# Shaping a minibinder against a Trp operon repressor homolog

The target is a bacterial homolog of the Trp operon repressor, possibly just one domain of it.

Target sequence: MRPDWQQVLNKIVAMDNAENLVCLFELLLTEDERQAVAGRLRVFQLLLDGELSQRQIAAEYEVSIATITRCSNYLKNMSPELRKRISALLL

Starting binder, 90 residues: SSPLDEAKLKEALAEVAKAAGILPDVLIDVYFKLAKEKGVKSKDEATDAAFEAVNYVMSNGYKEPGGEFNDKAYDKHFKELMAVYAKMYQ

Here is the predicted structure of the unmutated complex.
């Protein structure tokens, strides 16, 4: 039986406070995986904000250039409508 | 910031492209598209656009965005390429 990402999302949505979310993600992810997710989110926020160049992000934050590349390329392929919605959610 | 020397910048980008195994015109065309969008006027702004251009073009040699990168290998190779740029565009 193939693991189902939707089941994970259903559990996340069902969490009713931050303490339960902490427990869930400590169970599901390693510390390195949590750091990678945090870095990815921060890079998306910085790129959407637009104040810093990619070079400045790489110099000022503890994130890999590969992460910046993946995030930047993903945003370039995003529709203008989705980009606006994501900006509202993350900024 | 330092004045922009476009001829020297093109030469630096051509050397980066050669080191990366890509056609110079591909990298140079991406650079100028980004530079126009950003309104690049200074050496520092040009370096920011070059960084982004190299990142965009080089990612074609790795898996698709959202795919699996070898992050350490990518970062190492990218830093080597930007060192070539810096050596040529001082």
């Amino acid at each position: 039986m193939r693991p189902d990402w939707q089941q994970v999302l259903n559990k996340i949505v069902a969490m009713d406070n931050a303490e339960n979310l902490v427990c869930l993600f400590e169970l599901l992810l390693t510390e390195d995986e949590r750091q990678a997710v945090a870095g990815r989110l921060r890079v998306f926020q910085l790129l959407l904000d637009g104040e810093l160049s990619q070079r400045q992000i790489a110099a000022e934050y503890e994130v890999s250039i590969a992460t910046i590349t993946r995030c930047s390329n993903y945003l370039k392929n995003m529709s203008p409508e989705l980009r606006k919605r994501i900006s509202a959610l993350l900024l | 910031s330092s004045p922009l020397d476009e001829a020297k910048l093109k030469e630096a980008l051509a050397e980066v492209a050669k080191a990366a195994g890509i056609l110079p015109d591909v990298l140079i065309d991406v650079y100028f598209k980004l530079a126009k969008e950003k309104g690049v006027k200074s050496k520092d702004e040009a370096t920011d656009a070059a960084f982004e251009a190299v990142n965009y073009v080089m990612s074609n040699g790795y898996k698709e965005p959202g795919g699996e990168f070898n992050d350490k290998a990518y970062d190492k190779h990218f830093k080597e390429l930007m060192a070539v740029y810096a050596k040529m565009y001082q």

The target's site is mostly helical. It offers hydrophobic Ile65 and Ala66, polar residues such as Gln54, Thr69 and Asn73, and positively charged Arg55, Arg70 and Lys76. The binder faces it with helices 3 and 4 and the loop between them.

All structures and effects on binding here are computed predictions, not measurements. Each design is built from and compared with the template, the best design so far, and its changes carry forward only if it ranks higher.

## 1. T47L+E52D

T47L+E52D, both in helix 3, ranks lower than the starting template. Leu47 rests against the target's Arg55 as threonine did. Asp52 still touches the target's Gln54 but loses the salt bridge to Lys76. Aspartate's shorter reach may explain the drop, though neither change is tested alone.

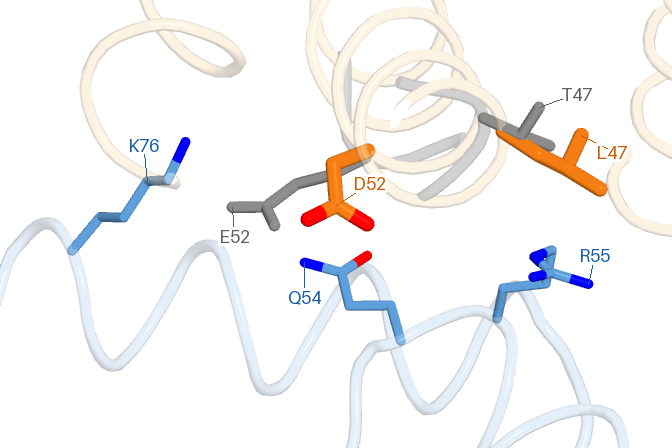
E52D and T47L near target Gln54, Arg55 and Lys76, with old side chains gray, new ones orange and target residues blue. Each close-up shows one of several predicted models, with close polar atoms joined by dashes; only those that persist from model to model count as bonds in the text.

## 2. A7E+F69M

The predicted effect of A7E+F69M is about neutral, so the template stays. Position 7, in helix 1, has no steady target contact either way. In the binder's loop, Phe69 covers the target's Ala66, Thr69 and Arg70, while Met69 reaches only Arg70. A new contact between binder Asp71 and target Ser64 may compensate.

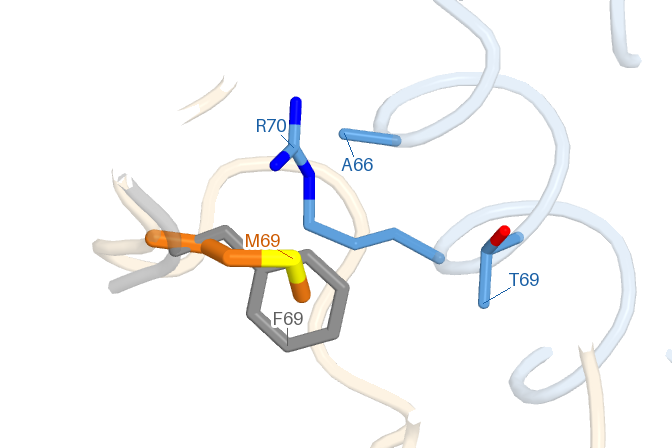
F69M beside target Ala66, Thr69 and Arg70.

## 3. Y56Q+D75F

Y56Q+D75F has a negative predicted effect. In helix 3, Tyr56 leans on the target's Lys76, which Gln56 only grazes. In helix 4, Asp75 hydrogen-bonds to the target backbone at Ile65 and Ala66. Phe75 stays against target Ser64 and Ile65 but cannot make those bonds, and binder Lys79 also leaves Ile65. Either change could be responsible.

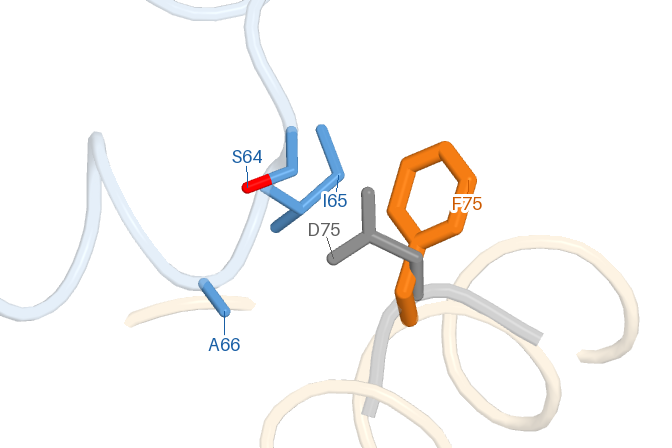
D75F beside target Ser64, Ile65 and Ala66.

## 4. D44E+F51I

D44E+F51I ranks far higher and becomes the template. Both changes lie in helix 3. Glu44 lies against the target's Arg55, replacing a backbone hydrogen bond, while Ile51 keeps target Gln54 and Arg55 but no longer reaches Ile65.

Nearby, binder Asp48, Asn55 and Met58 gain contact with target Arg55, Lys76 and Thr69, respectively. Binder Asp48 leaves target Ser53, and binder Glu52 leaves target Gln54. The helix may be settling into a better position, but the credit cannot be divided between the changes.

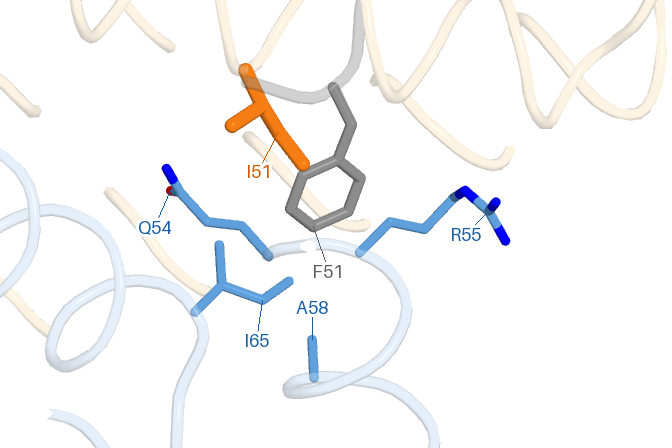
F51I among target Gln54, Arg55, Ala58 and Ile65.

## 5. I51A+Y74N

With I51A+Y74N, the design ranks far lower and cannot be placed reliably on the target. In the template, Ile51 meets target Gln54 and Arg55. Tyr74, in helix 4, covers target Ile65, Ala66 and Thr69 and hydrogen-bonds to the last. Shrinking both side chains probably removes too much packing surface.

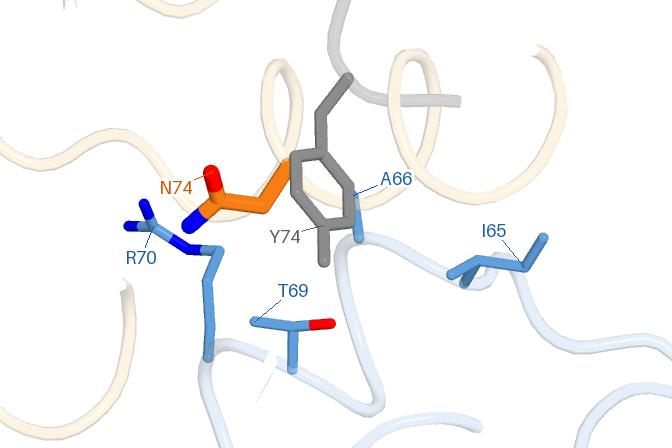
Y74N laid onto the template's pose, near target Ile65, Ala66, Thr69 and Arg70.

## 6. E44K+F69V

The predicted effect of E44K+F69V is strongly negative. The binding pose is uncertain, so only the template's contacts offer clues. Lys44 would bring positive charge beside the target's Arg55, and valine is probably too small to span target Ala66, Thr69 and Arg70 as Phe69 does.

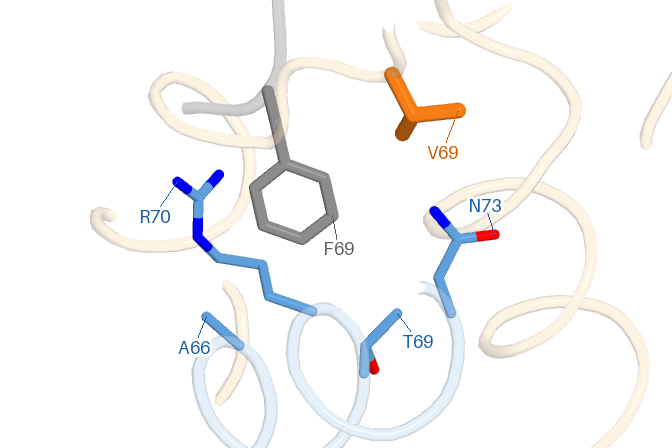
F69V overlaid on the template's pose, with target Ala66, Thr69, Arg70 and Asn73.

## 7. V54H+M58N

V54H+M58N, in helix 3, ranks far lower. His54 presses on the target's Thr69, which valine only brushed, while Asn58 keeps methionine's contact with target Asn73 but loses Thr69. Binder Asn55 also loses its hydrogen bond to target Gln54, and binder Ser59 leaves target Lys76. Polar replacements for these hydrophobic residues may unsettle the helix.

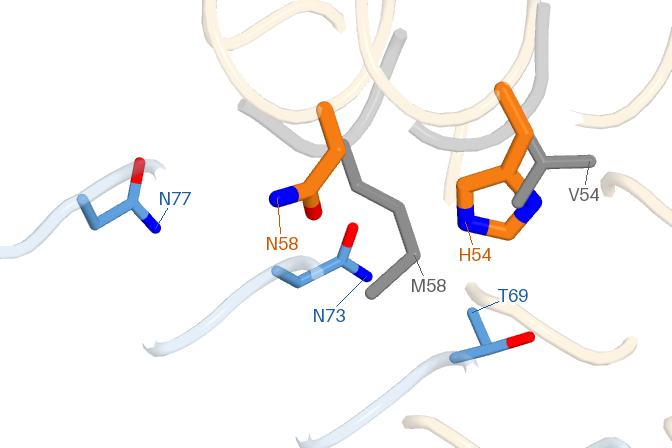
M58N and V54H near target Thr69, Asn73 and Asn77.

## 8. F69K+D75S

F69K+D75S has a large negative predicted effect, and no dependable pose emerges. Lys69 would replace a ring lying on the target's Arg70 with a like charge. Ser75, shorter than aspartate and uncharged, is probably a poorer partner for the target backbone at Ile65 and Ala66.

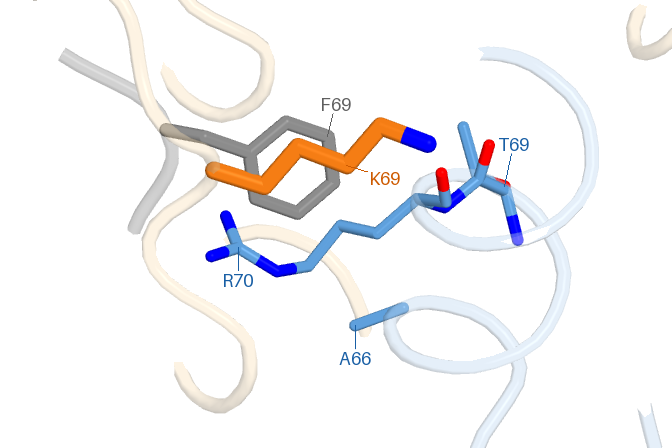
F69K placed on the template's pose, beside target Ala66, Thr69 and Arg70.

## 9. D71L+D75Y

D71L+D75Y ranks far below the template, with its placement unresolved. The template's Asp71, in helix 4, touches target Ala66 and forms a salt bridge with Arg70. Leucine cannot make that bridge, and bulky tyrosine is unlikely to reproduce Asp75's bonds to the target backbone.

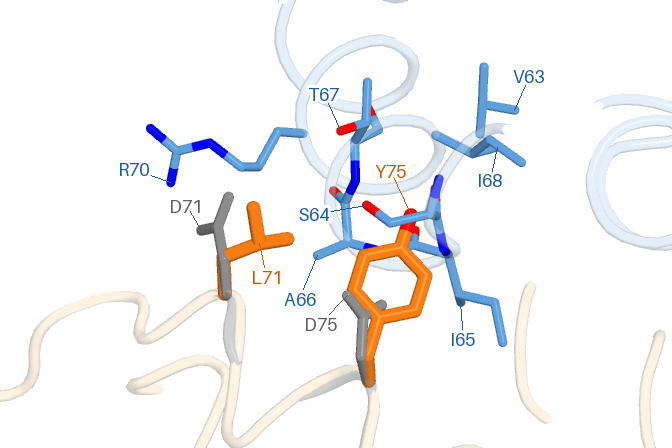
D75Y and D71L laid onto the template's pose, near target Ser64, Ile65, Ala66 and Arg70.

## 10. A49V+F69M

For A49V+F69M, the predicted effect is strongly negative. Position 49, in helix 3, has no steady target contact before or after. Met69 keeps target Ala66, Thr69 and Arg70 and adds a backbone hydrogen bond to Arg70, but binder Met58 and Ser59 lose target Thr69 and Lys76, respectively.

These contacts hardly explain so large a drop. F69M is tolerated in design 2, so Val49 or the different template may matter.

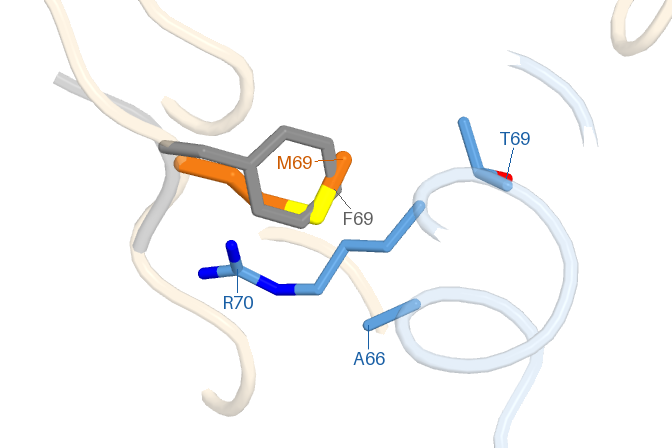
F69M against target Ala66, Thr69 and Arg70.

## 11. V54Q+S59N

V54Q+S59N ranks lower. In helix 3, Gln54 skims the target's Thr69 as valine did, and Asn59 keeps serine's contact with target Lys76. The contacts leave this result unexplained.

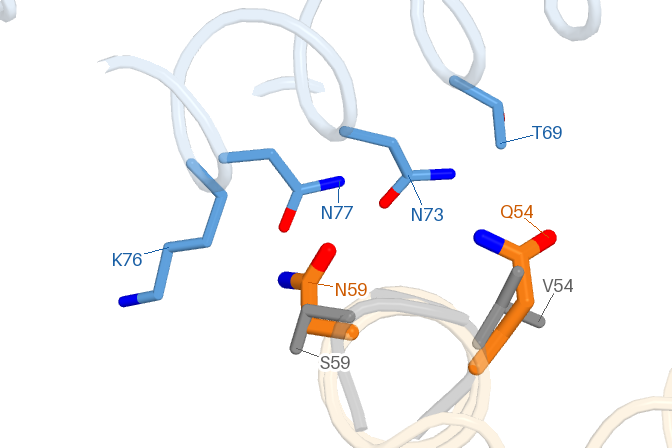
S59N and V54Q near target Thr69, Asn73, Lys76 and Asn77.

## 12. S59Y+D71A

The design carrying S59Y+D71A ranks far lower and has no trustworthy pose. Tyrosine may crowd the spot where the small Ser59 meets the target's Lys76, while alanine removes the charge that pairs with target Arg70. Either could account for the loss.

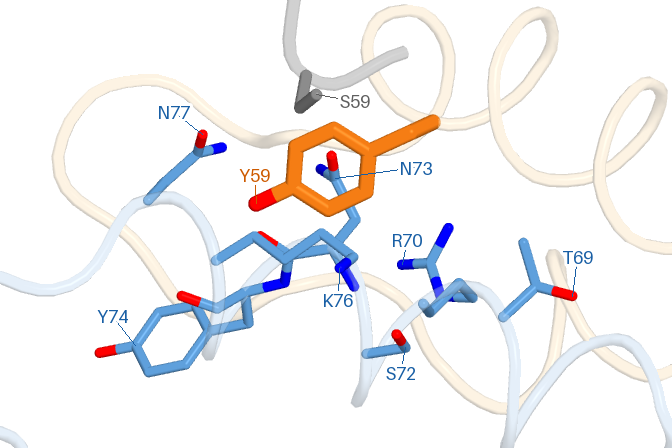
S59Y overlaid on the template's pose, near target Ser72, Asn73, Lys76 and Asn77.

## 13. F69Q+D75Y

F69Q+D75Y gives a strongly negative predicted effect, leaving the binder's position uncertain. Glutamine lacks the flat hydrophobic face that Phe69 presents to target Ala66, Thr69 and Arg70. As in design 9, Tyr75 probably forfeits the hydrogen bonds to the target backbone.

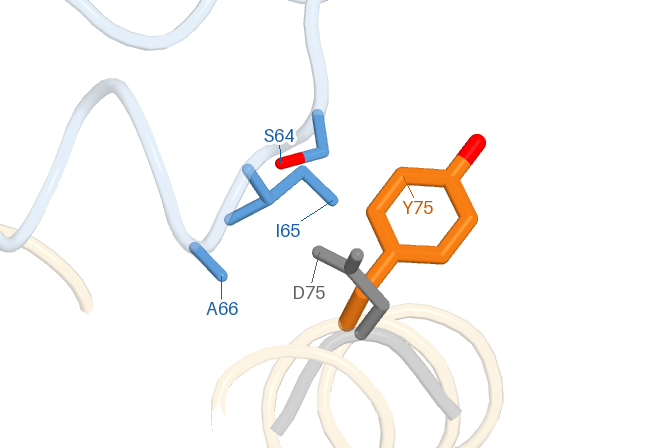
D75Y placed on the template's pose, beside target Ser64, Ile65 and Ala66.

## 14. E44W+F78N

E44W+F78N ranks far lower, without a reliably modelled complex. Trp44 would put a bulky neutral ring where glutamate meets the target's Arg55. In helix 4, Phe78 rests on the target's Ile65, a hydrophobic side chain that asparagine probably suits poorly.

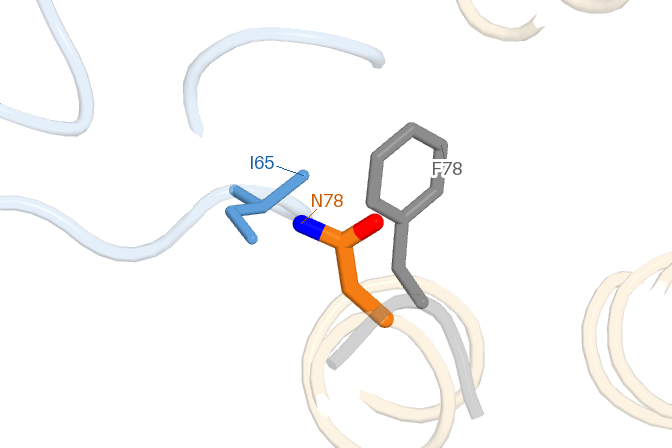
F78N laid onto the template's pose, next to target Ile65.

## 15. E44D+F69M

The predicted effect of E44D+F69M is large and negative, and the pose is again uncertain. The changes shorten the acid beside target Arg55 and remove the ring over target Ala66, Thr69 and Arg70. Design 2 tolerates Asp44 with Met69, but it also has Phe51 and Glu7, which suggests that these choices depend on the rest of the binder.

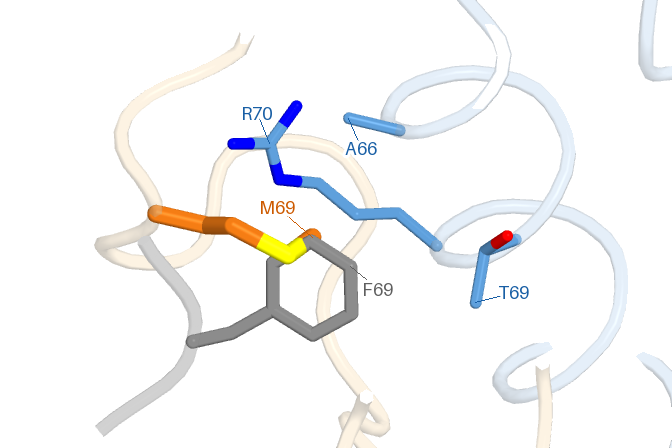
F69M with target Ala66, Thr69 and Arg70.

## 16. Y74W+F78W

Y74W+F78W ranks far below the template. Trp74 still covers target Ile65, Ala66 and Thr69, though without tyrosine's hydrogen bond, and Trp78 still meets Ile65. However, binder Asn55 loses its hydrogen bond to target Gln54, and binder Met58 leaves target Thr69. The larger rings on helix 4 may displace helix 3.

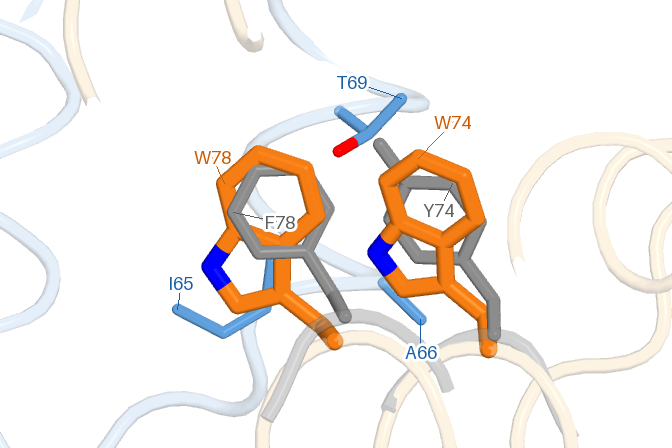
Y74W and F78W beside target Ile65, Ala66 and Thr69.

## 17. I51F+Y74F

I51F+Y74F has a positive predicted effect and becomes the template. The restored Phe51 reaches the target's Ile65 as well as Gln54 and Arg55. Phe74 keeps target Ile65, Ala66 and Thr69 but gives up the hydrogen bond to Thr69, which therefore seems dispensable.

Binder Glu44 gains a backbone hydrogen bond to target Arg55, and binder Lys79 now touches Ile65. Binder Asn55 and Met58 lose target Lys76 and Thr69, respectively. Fuller burial of Ile65 is a plausible reason for the gain, though neither change is tested alone on this template.

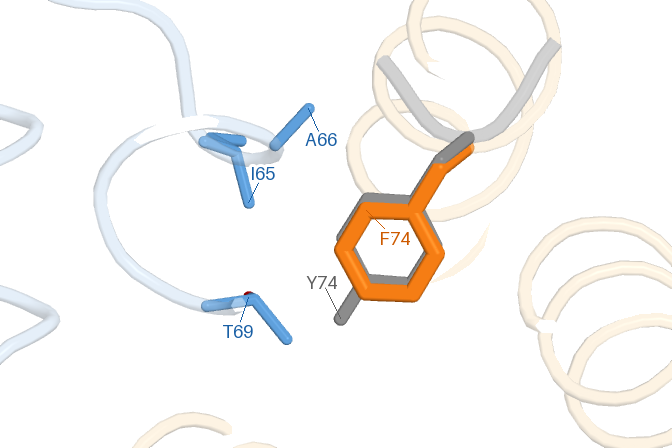
Y74F beside target Ile65, Ala66 and Thr69.

## What this target wants from a binder

Design 17 is the best overall. It differs from the start only by D44E+Y74F, ranks far higher, and has a confidently predicted interface.

Final sequence: SSPLDEAKLKEALAEVAKAAGILPDVLIDVYFKLAKEKGVKSKEEATDAAFEAVNYVMSNGYKEPGGEFNDKAFDKHFKELMAVYAKMYQ

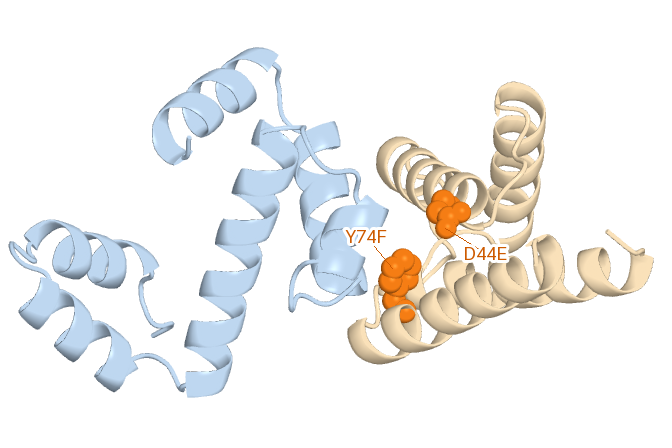
The final complex, with the target pale blue, the binder pale orange and the side chains changed by D44E+Y74F as orange spheres.

The predictions favor a hydrophobic center, with binder Phe51, Phe74 and Phe78 around the target's Ile65, and binder Phe69 across target Ala66, Thr69 and Arg70.

Around it, they favor acidic binder residues: Glu44 and Asp48 at target Arg55, Asp71 paired with target Arg70, and Asp75 bonded to the target backbone at Ile65 and Ala66. Along helix 3, polar Asn55 hydrogen-bonds to target Gln54 and Ser72, while flexible Met58 and small Ser59 fit against the target's Asn73 and Lys76 region.

Because the changes come in pairs, lessons about single positions remain inferences. With that limit, the predictions favor keeping the acids at binder positions 71 and 75, and avoiding small or polar replacements for the central rings, tryptophan at both 74 and 78, polar residues at 54 and 58, and positive charge facing the target's arginines.